Engineer: The target is a YdhG-like domain-containing protein from Bacillales. Its site is a set of strands and adjoining loops, with aromatic, aliphatic and charged side chains. We start from a 68-residue minibinder.

Target: MTIHRMKKEDSVIEFIETIEDRKRRKDCIKLLEIFEESSGFIGKMWGPNIIGFGKYHYKLNNQIEGDAPLIAFGLKKSKISLYFAQDNINRDRYLKELGKHTLGKTCVYISDIEQIDVKVLKHLIVDSMKYLQNQYDNT

Starting binder: QLIIGGEEFDWATDIALKPSLEKNGKDSVIVTIEFENEKGEEKTVKVEFEKDGEIDPEALKKAIEKAQ

Modelled complex:
């Protein structure tokens, strides 16, 4: 058993345990289940409050590159951030059917899972993930 | 994990998973980085680069640090 692998899984569990509000903790657990089931990946921490699934390598130009999860969500104080492929042409079509949301530069914000259609969310997760796997893993 | 000029950025600063890159006119682009600082405040850093120009990682680090 490697300590870094246990820390990563423990970090998601530890993150969930730090959520004092019961509603938000319950929502985080629901999102984790939805994202794991839809993506086929185990969730891992990608930031202090961001849980990501899978991994791909992006290169924006010759000087800016990095690794990012195929799909992810973050738990903010008063909202949830959802991270979908930014250049996926199908994203806006799914968003029109998702339910109440607002747009950031790099993410989609929702305030409550109950205000979105989970079936649409699952389709968007799968579509966004497949777009990235096609775009960045196969030239 | 964001890498600029071969340097990895510390994810503890909560830098957005993938920065956005948008055209800004003919000859430049804007890199937008969204993150949450240690106080839990959401921050946005926009940095303009020449489309084919060299990006200074230290200038970007300082912009992120200043926005904290």

Analyst: Every structure and binding outcome here is a computer prediction, and none is a measurement.

Engineer: The first variant changes binder loop residues alanine 16 to leucine and lysine 18 to proline. Ala16 grazes target Thr106, while Lys18 lies against target Tyr58 and Leu60 and hydrogen-bonds to Gln86 and Tyr136. What happens?

Analyst: It is a better predicted binder and becomes the running best. The pose shifts, Leu16 settles against target Ile50, Pro69 and Tyr83, and Pro18 keeps the Tyr58 contact. Covering that hydrophobic patch and stiffening the loop may both help.

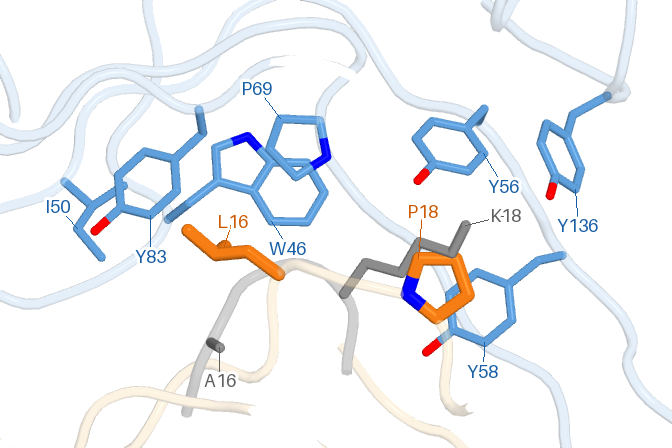
Alanine 16 to leucine and lysine 18 to proline near target Ile50, Tyr58 and Tyr83, with old side chains gray, new ones orange and target residues blue. In every panel, a dashed line is a polar contact in that particular model; the text goes by what most predictions agree on, which may be fewer bonds.

Engineer: What about glutamine 1 to proline with glutamate 36 to valine, both in strands? Gln1 pairs backbones with target Asp67; Glu36 forms a salt bridge with target Lys76 and hydrogen bonds with Tyr83 and Tyr109.

Analyst: Predicted binding is unchanged, so neither edit is kept. Pro1 preserves the pairing and rests on Asp67, while Val36 touches Lys76. This packing may offset the lost polar bonds.

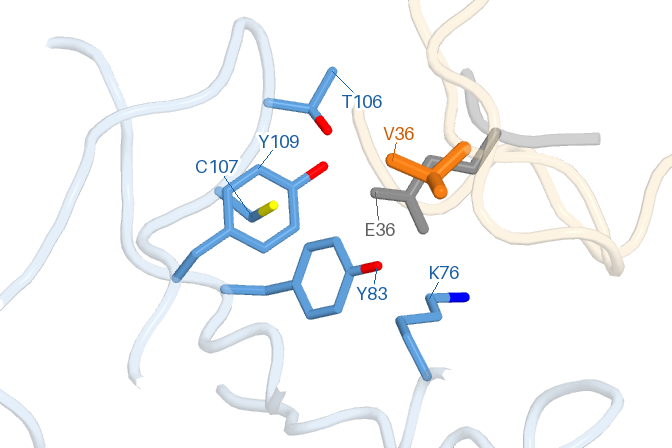
Glutamate 36 to valine, beside target Lys76, Tyr83 and Tyr109.

Engineer: And valine 31 to isoleucine with isoleucine 55 to threonine? Strand residue Val31 and loop residue Ile55 both touch target Ile64, and the Ile55 backbone bonds to target Gln63.

Analyst: The predicted effect is negative. Both still reach Ile64, but the pose shifts and binder Leu17 and Pro19 lose contacts. Polar threonine may be a poorer neighbor for Ile64.

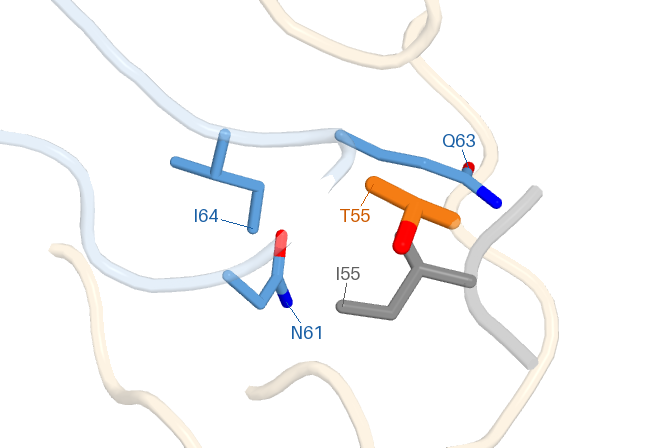
Isoleucine 55 to threonine, near target Gln63 and Ile64.

Engineer: Suppose isoleucine 55 to threonine comes instead with leucine 60 to phenylalanine, at a binder helix position without lasting target contact?

Analyst: That is predicted to bind worse than the running best. Phe60 finds no steady partner, and Thr55 stays on target Gln63 and Ile64 in a shifted pose. The shared threonine is the likely cause, though neither variant isolates it.

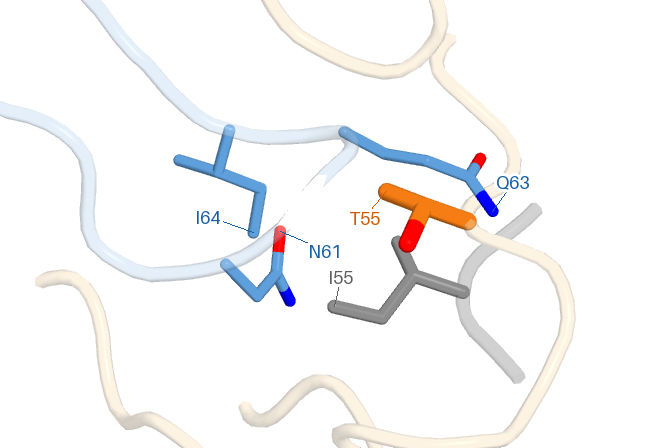
Isoleucine 55 to threonine, with target Asn61, Gln63 and Ile64.

Engineer: How about glutamate 36 to tyrosine with glutamate 54 to leucine? Glu36 bonds to target Lys76, Tyr83 and Tyr109, and loop residue Glu54 skims target Gln63.

Analyst: Predicted binding is greatly reduced. The binder cannot be placed reliably, so contacts offer no explanation, although a bulky ring at 36 might crowd the site.

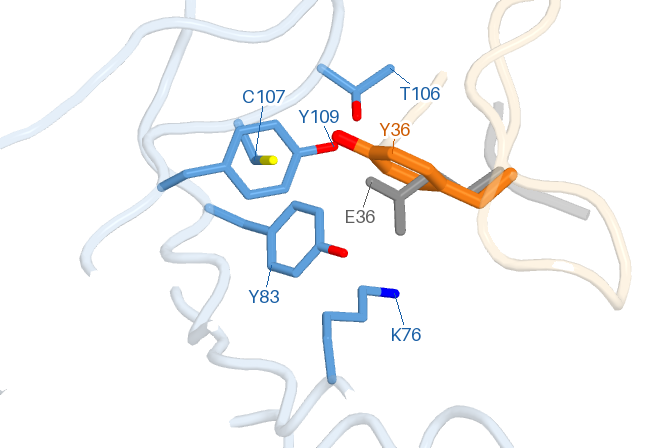
Glutamate 36 to tyrosine, overlaid on the earlier pose near target Lys76 and Tyr83.

Engineer: And glutamate 36 to leucine with leucine 21 to aspartate? Strand residue Leu21 lies against target Leu60 and Asn61.

Analyst: This is a poorer predicted binder, again with an uncertain pose. A charge beside hydrophobic target Leu60 could be costly, as could leucine at 36.

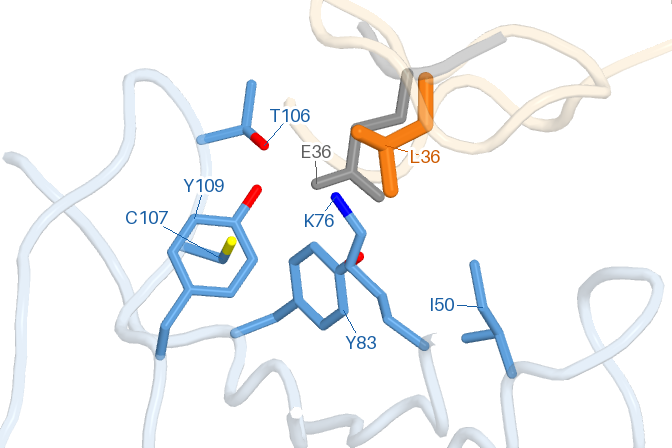
Glutamate 36 to leucine, near target Ile50, Lys76 and Tyr83.

Engineer: What of leucine 16 to alanine with leucine 21 to phenylalanine? Leu16 covers target Ile50, Pro69 and Tyr83, and Leu21 meets target Leu60 and Asn61.

Analyst: The pair is predicted to destabilize the complex. In a shifted pose, Ala16 touches target Trp46 and Phe21 meets target Tyr58 and Leu60. Alanine is probably too small for leucine's patch, though Phe21 may contribute.

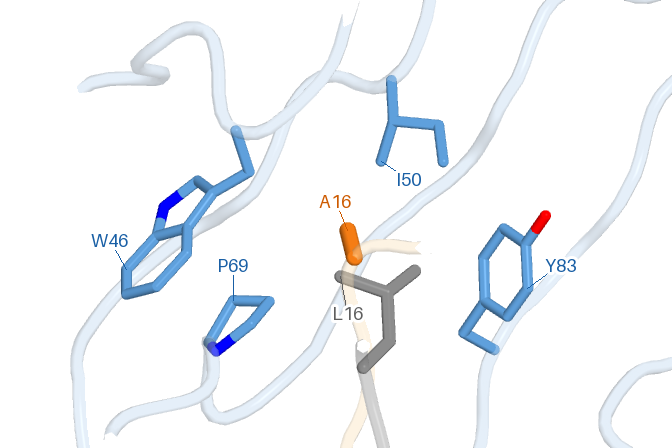
Leucine 16 to alanine, among target Trp46, Ile50, Pro69 and Tyr83.

Engineer: What does aspartate 14 to serine do alone? This loop residue brushes target Gly47, Pro48 and Ile50.

Analyst: Predicted binding is improved, and Ser14 joins the running best. Its own contacts stay light, but binder Trp11 now rests on target Trp46 and Gly47. Removing a charge beside this largely nonpolar surface may let the loop settle.

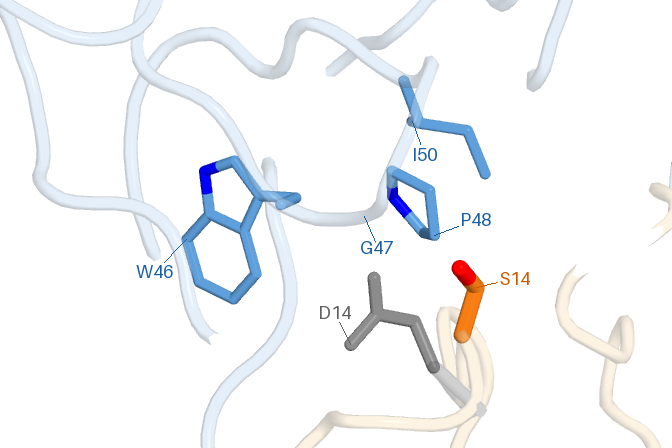
Aspartate 14 to serine, beside target Trp46, Gly47, Pro48 and Ile50.

Engineer: Take isoleucine 3 to leucine with glutamate 36 to glutamine. Binder Ile3 pairs backbones with target Glu65, and Glu36 now engages target Lys76 and Tyr83.

Analyst: The variant is predicted to bind worse. Leu3 keeps the pairing, and Gln36 hydrogen-bonds to both partners. The salt bridge goes, but the valine variant tolerates that, so the changed shape at position 3 may matter.

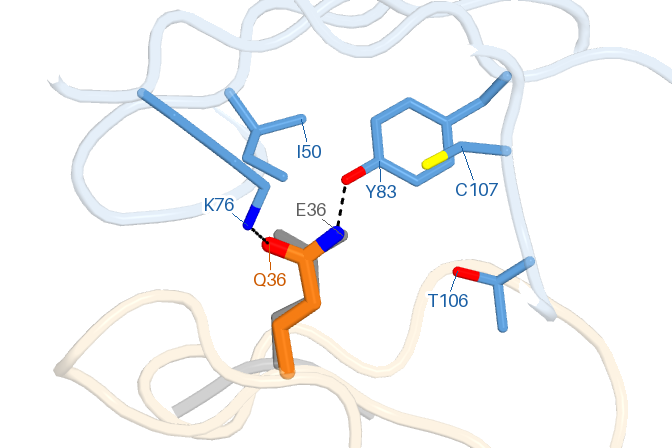
Glutamate 36 to glutamine, facing target Lys76 and Tyr83.

Engineer: And proline 18 to tryptophan, where the proline sits against target Tyr58?

Analyst: Predicted binding is reduced. Trp18 lies on target Tyr83 and Thr106 instead, and binder Trp11 loses its hold on target Trp46 and Gly47. The compact, rigid proline probably keeps the loop in a more suitable shape.

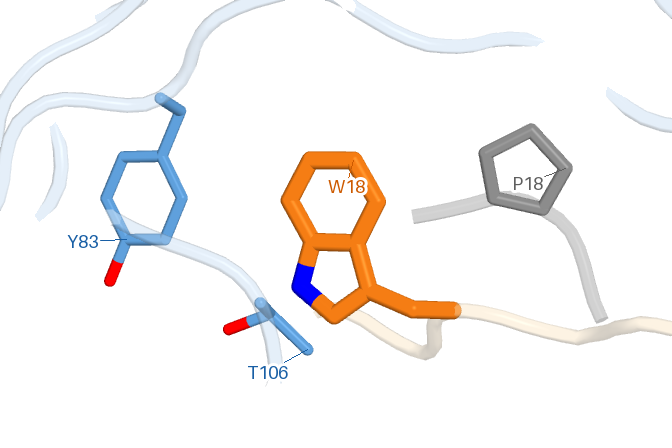
Proline 18 to tryptophan near target Tyr83 and Thr106, with the old binder overlaid on the new pose.

Engineer: What about glutamate 38 to glutamine with glutamine 68 to arginine? Loop residue Glu38 touches target Ile3, while terminal Gln68 has no regular target partner.

Analyst: The predicted effect is negative. Neither new residue holds a target contact. The lost Ile3 contact may matter, or a more positive binder may suit this lysine-rich site less well.

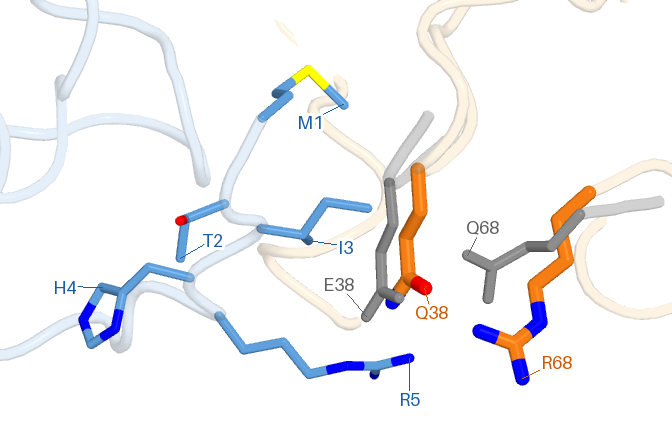
Glutamate 38 to glutamine and glutamine 68 to arginine, with target Met1 through Arg5.

Engineer: How does isoleucine 3 to valine fare with glutamate 54 to methionine? The old residues pair with target Glu65 and graze target Gln63, respectively.

Analyst: It is a poorer predicted binder. Both contacts persist, so they don't explain the result. Elsewhere, binder Trp11 loses contact with target Trp46.

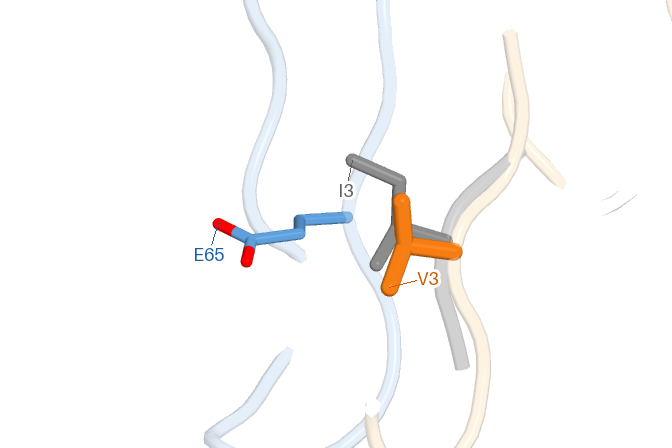
Isoleucine 3 to valine, opposite target Glu65.

Engineer: And proline 19 to aspartate? This loop proline nestles among target Tyr58, Leu60 and Ile64.

Analyst: It is predicted to bind far worse, and no dependable pose emerges. Aspartate likely brings a charge into a hydrophobic cluster while also loosening the loop.

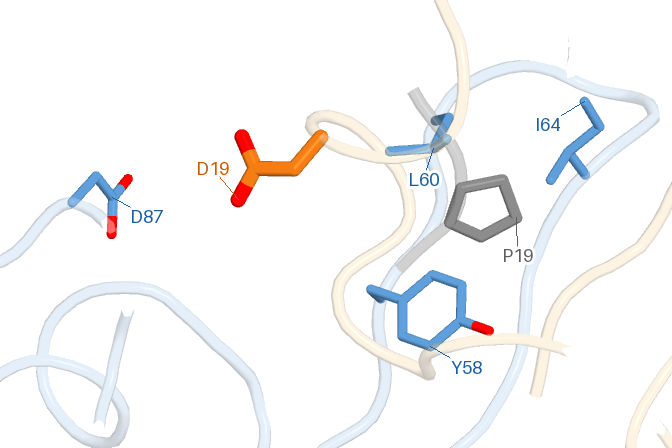
Proline 19 to aspartate, overlaid on the earlier pose near target Tyr58, Leu60 and Ile64.

Engineer: Consider the loop edits leucine 17 to glutamine and glycine 53 to methionine. Leu17 touches target Gln86 and Thr106; Gly53 has no persistent contact.

Analyst: Predicted binding is about the same, and the running best stands. Gln17 lies against Thr106 and bonds to its backbone, while Met53 only skims target Gln63. These polar surroundings seem to accept either residue at 17.

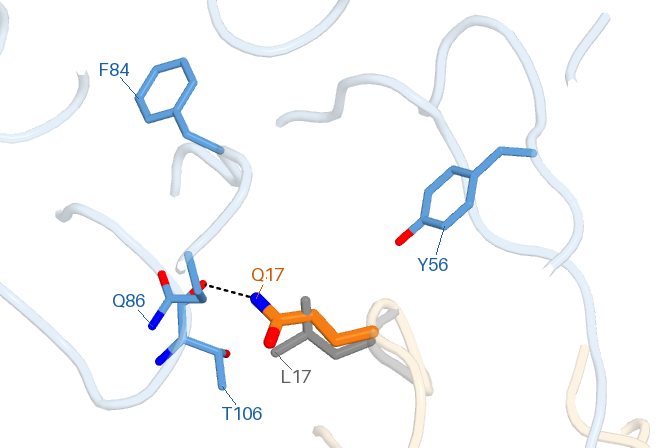
Leucine 17 to glutamine, near target Gln86 and Thr106.

Engineer: What about serine 14 to alanine with leucine 16 to alanine? Ser14 lightly touches the surface around target Gly47, and Leu16 covers target Ile50, Pro69 and Tyr83.

Analyst: Together they are predicted to destabilize the complex. Ala14 remains peripheral, Ala16 retains only Tyr83, and binder Trp11 loses packing. Both variants with this edit at 16 suggest a need for hydrophobic bulk, though each has a second edit.

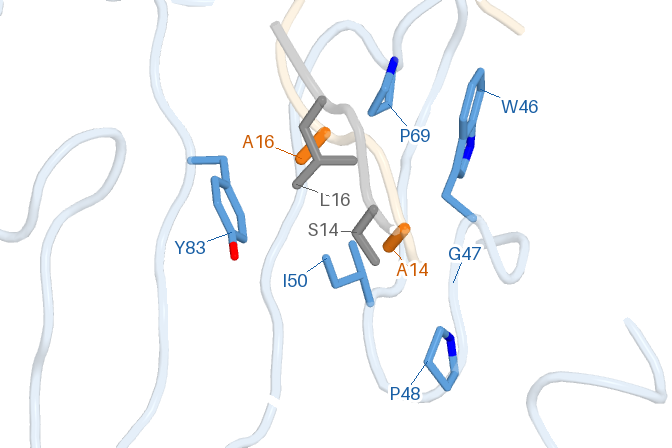
Serine 14 to alanine and leucine 16 to alanine, near target Trp46, Ile50 and Tyr83.

Engineer: And isoleucine 4 to valine with glycine 5 to asparagine? Strand residue Ile4 brushes target Gln63 and Ile64, and Gly5, in the following loop, pairs backbones with Gln63.

Analyst: Predicted binding is greatly improved, and both edits enter the running best. Val4 still makes only light contact. Asn5 keeps the backbone bond and adds another hydrogen bond and packing with Gln63. Its amide plausibly secures the end of the paired strands, but Val4 may share the credit.

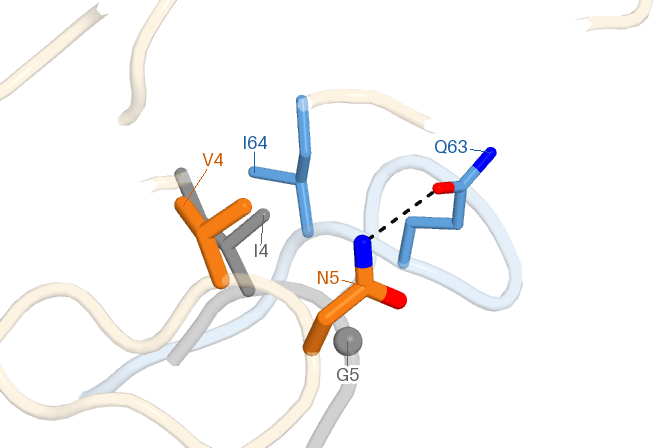
Isoleucine 4 to valine and glycine 5 to asparagine, beside target Gln63 and Ile64.

Engineer: What if leucine 17 to glutamine comes with glutamate 36 to valine? Leu17 now touches only target Thr106, and Glu36 bonds to target Lys76 and Tyr83.

Analyst: The predicted effect is neutral, and neither edit is kept. Gln17 stays on Thr106 and Val36 rests on Tyr83, again suggesting that the salt bridge is dispensable.

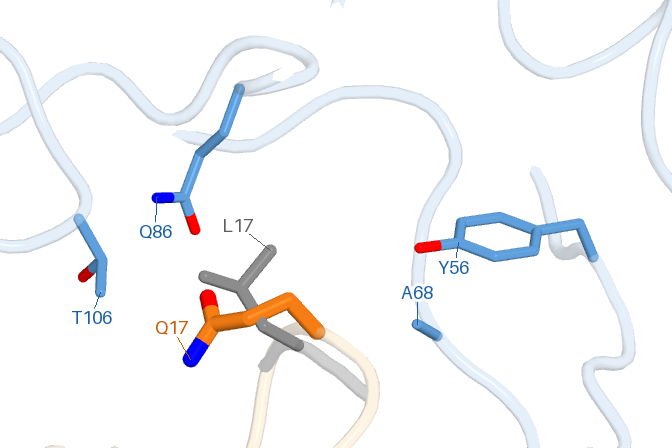
Leucine 17 to glutamine, with target Tyr56, Gln86 and Thr106.

Engineer: Which design is best overall?

Analyst: The one carrying Val4, Asn5, Ser14, Leu16 and Pro18. It is a far better predicted binder than the start, with a confidently modelled interface.

Its sequence: QLIVNGEEFDWATSILLPPSLEKNGKDSVIVTIEFENEKGEEKTVKVEFEKDGEIDPEALKKAIEKAQ

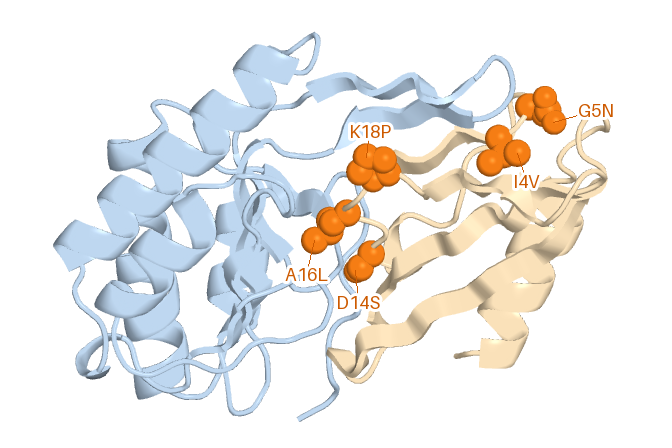
The final complex, with the target pale blue, the binder pale orange and side chains that differ from the start as orange spheres.

Engineer: So what does this target want from a binder?

Analyst: The predictions favor backbone pairing of binder positions 1, 3 and 5 with target Asp67, Glu65 and Gln63, with binder Ile3, Val4 and Asn5 along that stretch. They also favor a nonpolar binder loop: Leu16 on target Ile50, Pro69 and Tyr83, Pro18 on target Tyr58, and Pro19 among target Tyr58, Leu60 and Ile64. Small, uncharged binder Ser14 suits the surface near target Trp46, where binder Trp11 lies, and hydrophobic binder Ile55 suits target Ile64. Position 17 tolerates glutamine, and 36 tolerates valine.

The clearest things to avoid are aspartate at 19 and tryptophan at 18. With less certainty, because the edits come in pairs, the predictions also disfavor leucine or valine at 3, alanine at 16, threonine at 55, and tyrosine, leucine or glutamine at 36.